Target, a heavy-metal-associated domain-containing protein from Erysipelotrichaceae: MKKILQLRGMMCSCCEVRVANCLRNVPGVSDAGADFHTNQAWIMCIPETSEADLKEAVRQAGYELISIKDPVFH

Starting nanobody, numbered sequentially along its chain: DVQLVESGGGLVNPGGSLRLSCAASGRTERLNAIGWFRQAPGKEREFVVAINVVFPGDDAVSLEGRFTISRDNAKNTVYLQINSLRPEDTAVYYCASTTGPSWRGIDQRSAVDYWGQGTLVTVSS

Here is the predicted structure of the unmutated complex.
Amino acid sequence: MKKILQLRGMMCSCCEVRVANCLRNVPGVSDAGADFHTNQAWIMCIPETSEADLKEAVRQAGYELISIKDPVFH
Amino acid sequence: DVQLVESGGGLVNPGGSLRLSCAASGRTERLNAIGWFRQAPGKEREFVVAINVVFPGDDAVSLEGRFTISRDNAKNTVYLQINSLRPEDTAVYYCASTTGPSWRGIDQRSAVDYWGQGTLVTVSS
């Protein structure tokens, strides 16, 4: 399934790579990408993926997880 | 596993407007952006416009302001409005989509994972 993460703190395209890499390392996440212009990331994940693990991974990369949403195309 | 079907091409007078549609079907949850390239006779296929299809908000990237893009999320469909048409806009317009991690990267032809068959736009001279 795909989920959208609203973040805070991405300031350049290099942050996109860092965020995507840290999210791919979370158990249950198979792929990820990010857009620093809107401070959003997407993940492909299993339903059991822990929100707490996502929040911690983002925080350790230097950013903040604000909310999780569903994608606009299904 | 993703199909893109364009429609709306045709013959128009200079200064006119045209609306193209691209309907996506199949495994559309994999797509991060949908957009348009065009190829004029004797020229290379060039990026025109794209819109993200994963994040809330209507963020888009565009070649120029005459090209307006929108989406209908319920139909998995993207629309290209072309205003103030000129003879140099004559081309085959191809719908394109990407599954890449950065949706804005769709402006590079090499990042496109799926292409439509194209729809011809002819602007009379």

The site centres on target strands carrying Lys2, Ile4, Asp35, Gln40 and Trp42, along with a C-terminal loop bearing Val72 and Phe73. All structures and binding outcomes here are computed, not measured. Each round mutates the reference, the best nanobody so far, and is compared with it.

## Round 1: three loops

Glu29→Ile, Phe55→Gly and Pro101→Leu alter one residue in each CDR. Glu29 makes a backbone hydrogen bond to target Lys2, Phe55 rests against target Ile4, Asp35, Gln40, Ala41 and Trp42, and Pro101's backbone bonds to target Ala34 and Trp42.

Predicted affinity falls sharply, and no reliable binding pose emerges. Removing the well-packed phenyl ring is a plausible cause, though the three effects cannot be separated.

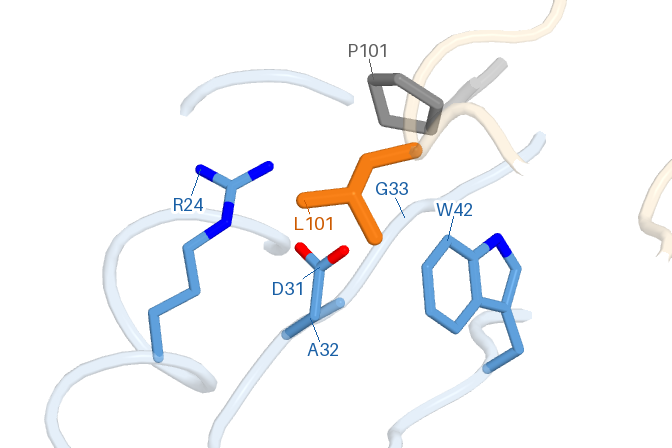
Pro101→Leu overlaid on the reference pose near target Gly33 and Trp42, with the old side chain gray, the new orange and target residues blue. These views use one predicted model apiece and draw its polar contacts as dashes; the text counts only contacts that most of the models share.

## Round 2: CDR1 and CDR3

Arg30→Tyr and Thr99→Met replace residues that only graze target Lys2 and Trp42, respectively. Pro101→Ile accompanies them.

The result is a steep fall in predicted affinity. Tyr30 reaches target Met44, and Met99 stays marginal. Ile101 meets target Gly33 and keeps the Ala34 bond but loses the one to Trp42, perhaps because proline's ring shaped the loop for it.

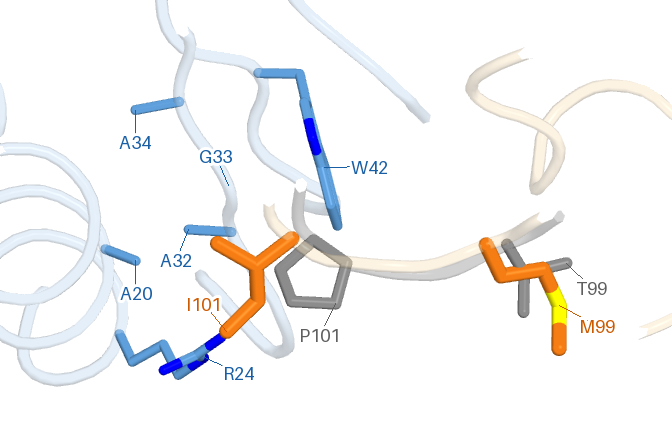
Pro101→Ile and Thr99→Met near target Gly33, Ala34 and Trp42.

## Round 3: positions 101 and 104

Pro101→Asp is paired with Arg104→Pro. The arginine forms a salt bridge with target Asp35 and a hydrogen bond with target His37.

Predicted affinity falls far, leaving the pose uncertain. Trading a positive charge for a negative one probably suits Asp35's neighbourhood poorly, and moving a proline may distort CDR3.

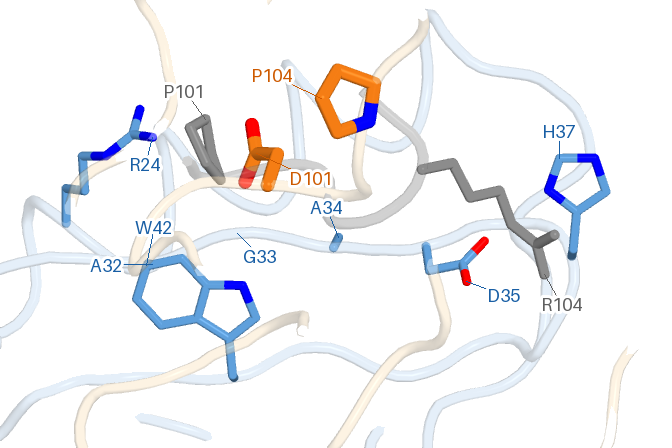
Pro101→Asp and Arg104→Pro with target Ala34, Asp35 and His37.

## Round 4: two aspartates

Glu29→Asp shortens the residue whose backbone bonds to target Lys2. Pro56→Asp replaces one that brushes target Ile4, Gln40, Lys69 and Val72.

Predicted affinity rises, and both mutations enter the reference. Asp29 keeps its backbone bond, while Asp56 gains a salt bridge with target Lys69. That pairing is the likelier source of the gain, which comes despite binder Trp103 losing its hydrogen bond to target Asp35.

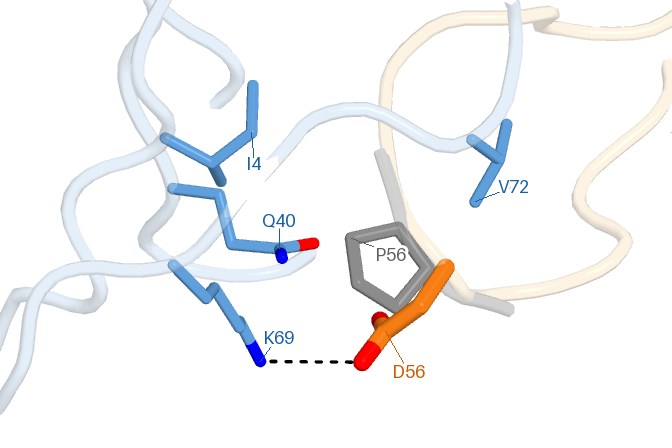
Pro56→Asp among target Ile4, Gln40, Lys69 and Val72.

## Round 5: along CDR3

Thr98→Asp, Arg109→Pro and Ser110→Glu change residues with no lasting hold on the target.

Predicted affinity falls steeply. The replacements make no stable contact either, so contacts offer no explanation. The proline or the added negative charge may disturb the loop's shape.

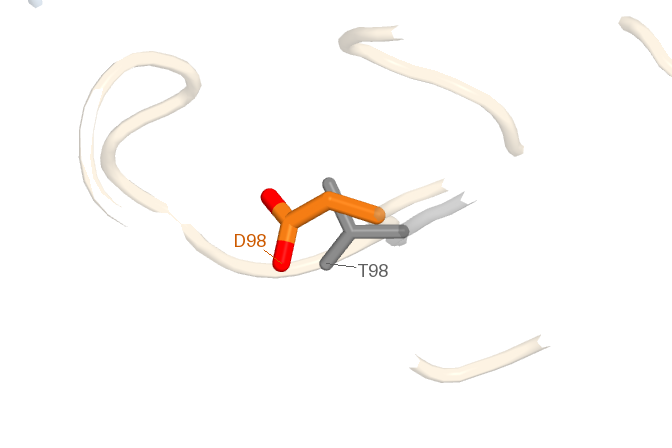
Thr98→Asp, with no target residue near enough to show.

## Round 6: the CDR2 valines

Val53→Met and Val54→Gly alter residues paired backbone to backbone with target Phe73 and Val72, respectively. Val53 also leans on target Phe73, and Val54 on target Lys2 and Ile4.

A large fall in predicted affinity follows, with no dependable pose. Valine's branched side chain favors an extended backbone, so losing both may loosen this pairing.

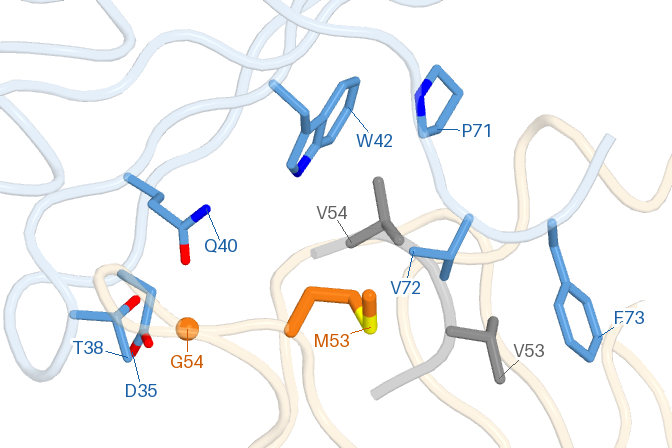
Val53→Met and Val54→Gly overlaid on the reference pose near target Trp42, Val72 and Phe73.

## Round 7: position 32

Asn32→Tyr enlarges a residue that hydrogen-bonds to target Lys2 and sits against target Trp42.

This alone makes predicted affinity fall sharply. Tyrosine touches both residues but loses the hydrogen bond. Other contacts vanish too, including binder Pro101's bond to target Trp42, suggesting that the ring fits poorly where the small amide sat.

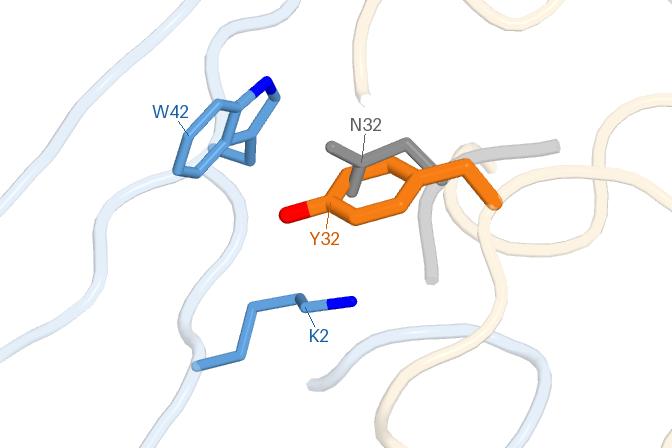
Asn32→Tyr beside target Lys2 and Trp42.

## Round 8: position 34

Ile34→Leu reshapes a side chain lying against target Phe73.

Predicted affinity holds about level, and the reference keeps isoleucine. Leucine makes the same contact, so hydrophobic character seems to matter more here than branching.

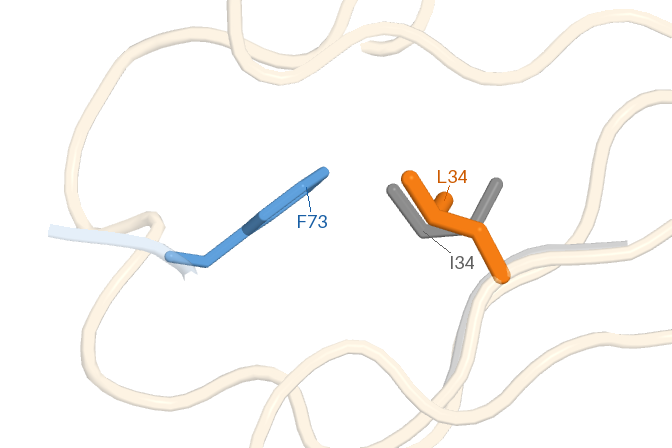
Ile34→Leu beside target Phe73.

## Round 9: position 27

Arg27→Tyr replaces a CDR1 residue in faint contact with target Met44.

Predicted affinity falls. The tyrosine finds no consistent partner, but so small a contact change hardly explains the loss.

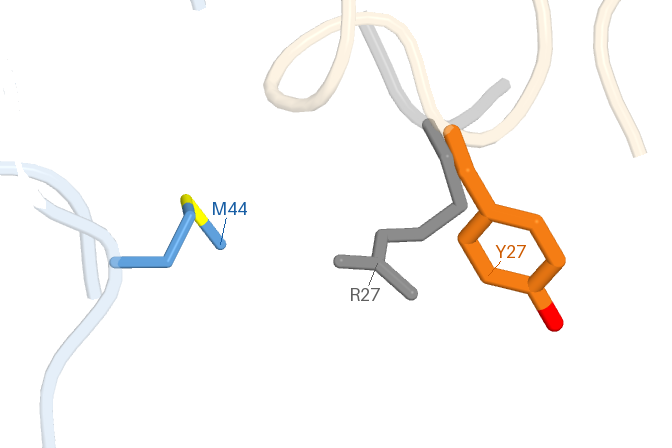
Arg27→Tyr near target Met44.

## Round 10: two serines

Asn32→Ser shortens the partner of target Lys2 and Trp42, while Thr99→Ser trims a residue that skims the same tryptophan.

Again predicted affinity falls a long way. Ser99 remains peripheral, and Ser32 loses the Lys2 bond and most of its contact with Trp42. With both a larger and a smaller replacement missing that bond, asparagine's reach looks important.

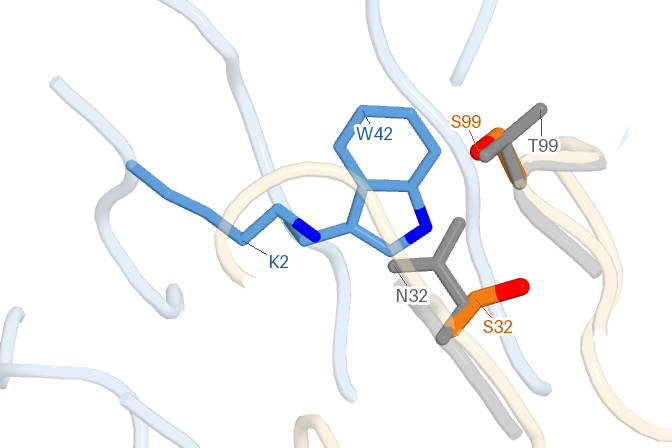
Asn32→Ser and Thr99→Ser near target Lys2 and Trp42.

## Round 11: positions 34, 55 and 101

Ile34→Thr adds polarity beside target Phe73. Phe55→Leu removes the ring lodged among target Ile4, Gln40 and Trp42, and Pro101→Val replaces the proline bonded to Trp42.

Predicted affinity falls heavily, and the pose is unresolved. Poorer hydrophobic packing or a looser CDR3 could each be responsible.

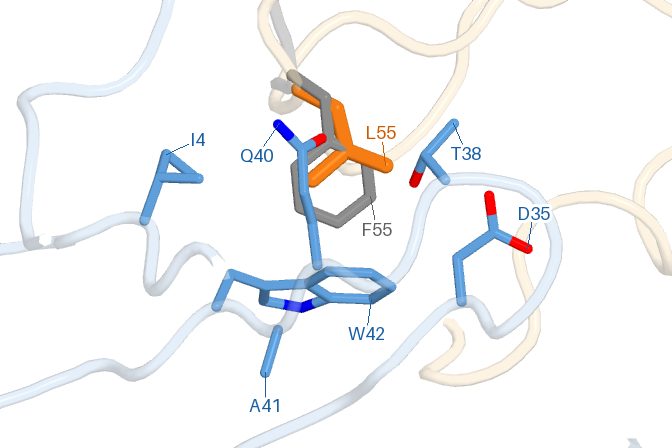
Phe55→Leu among target Ile4, Asp35, Gln40 and Trp42.

## Round 12: positions 56 and 101

Asp56→Gly removes the side chain paired with target Lys69, and Pro101→Leu revisits the proline at target Trp42.

The fall in predicted affinity is large. Gly56 only brushes target Gln40 and Val72, while Leu101 touches target Gly33 without the Trp42 bond. Losing both the salt bridge and that bond probably contributes.

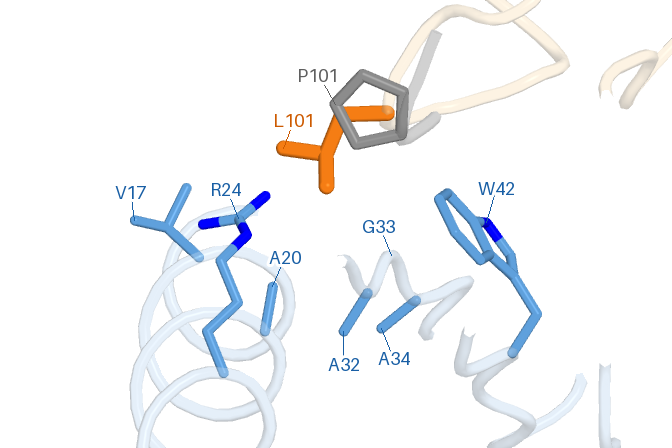
Pro101→Leu near target Gly33, Ala34 and Trp42.

## Round 13: positions 34, 54 and 102

Ile34→Met changes the contact with target Phe73, and Val54→Ile enlarges the residue against target Lys2 and Ile4. Ser102→Tyr replaces one that scarcely reaches target Glu16 and Ala34.

Predicted affinity rises, and all three are kept. Met34 still meets Phe73. Ile54 retains its backbone bond and lies against target Lys2 and Trp42, although binder Phe55 loses some packing. Tyr102 reaches the target helix at Glu16 and Val17. That added surface is a plausible cause, but no mutation is tested alone.

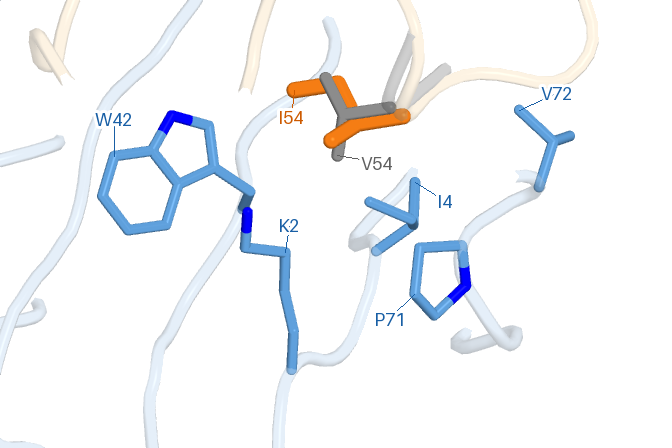
Val54→Ile among target Lys2, Ile4, Trp42 and Val72.

## Round 14: position 105

Gly105→Asp adds a side chain at a CDR3 position with no persistent target contact.

With this mutation predicted affinity rises, so it joins the reference. Asp105 makes no stable contact itself, though binder Ile54 now touches target Pro71. The effect may be indirect, perhaps through a stiffer loop.

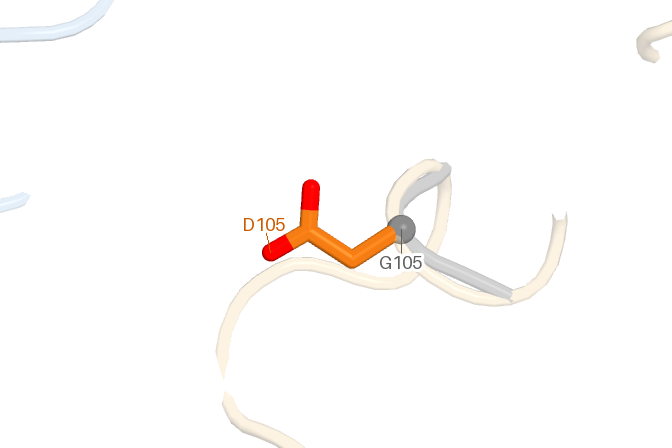
Gly105→Asp, with no target residue close enough to draw.

## Round 15: positions 54 and 55

Ile54→Leu alters the residue against target Lys2, Trp42 and Pro71. Phe55→Asn replaces the ring against target Ile4, Gln40 and Ala41.

Predicted affinity falls sharply. Leu54 keeps its backbone bond but trades target Lys2 and Pro71 for Ile4. Asn55 touches only target Gln40, forming a hydrogen bond, and binder Val53 loses its backbone bond to target Phe73. The new polar contact apparently cannot offset the lost packing and pairing.

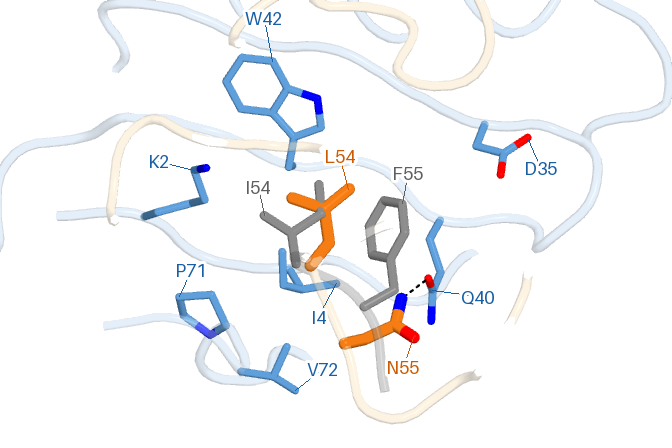
Ile54→Leu and Phe55→Asn near target Ile4, Gln40 and Trp42.

## Round 16: positions 52 and 56

Asn52→Ser changes a residue without regular target contact, and Asp56→Tyr replaces the salt-bridge partner of target Lys69.

Predicted affinity rises, and both mutations are carried forward. Ser52 still has no firm contact. Tyr56 spreads across target Ile4, Lys69, Asp70 and Val72, hydrogen-bonding to Asp70's backbone and, through its own backbone, to target Gln40. Binder Phe55 regains target Asp35 and Trp42. This broader fit probably outweighs the lost salt bridge, though serine may contribute.

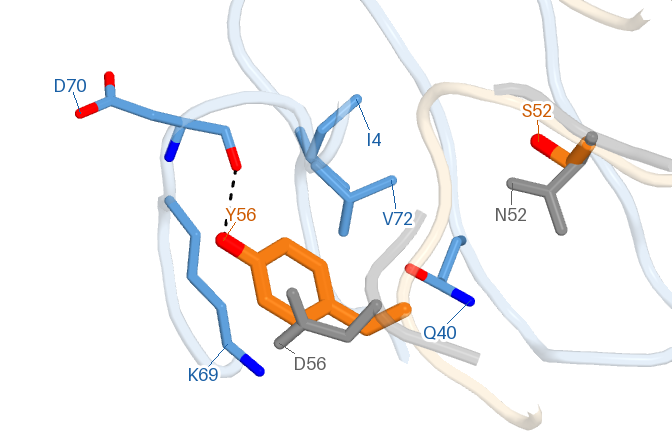
Asp56→Tyr and Asn52→Ser with target Ile4, Gln40, Lys69, Asp70 and Val72.

## What the target favors

The best design comes from round 16, with predicted affinity far above the start and a confidently modelled interface. It carries Glu29→Asp, Ile34→Met, Asn52→Ser, Val54→Ile, Pro56→Tyr, Ser102→Tyr and Gly105→Asp.

Its sequence: DVQLVESGGGLVNPGGSLRLSCAASGRTDRLNAMGWFRQAPGKEREFVVAISVIFYGDDAVSLEGRFTISRDNAKNTVYLQINSLRPEDTAVYYCASTTGPYWRDIDQRSAVDYWGQGTLVTVSS

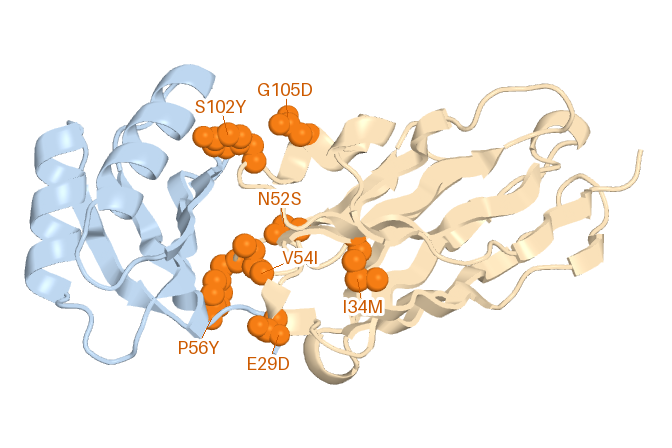
The final complex, with the target pale blue, the nanobody pale orange and side chains that differ from the start as orange spheres.

The predictions favor a closely packed CDR2. Branched hydrophobic residues at 53 and 54 pair with the backbone of target Phe73 and Val72, and an aromatic ring at 55 covers target Ile4, Gln40 and Trp42. Position 56 does well reaching target Lys69, with aspartate or, apparently better, tyrosine.

In CDR1, they favor Asn32's small amide for target Lys2, while position 34 accepts several hydrophobic side chains. In CDR3, they favor Pro101 by target Ala34 and Trp42, a tyrosine at 102 against the target helix, a positive charge at 104 for target Asp35, and aspartate over glycine at 105.

The predictions argue against resizing Asn32, placing glycine at 54 to 56, or replacing Phe55 or Pro101, although only the Asn32 warning is backed by a single mutation. Even CDR3 residues away from the target call for caution, since changing them can greatly lower predicted affinity.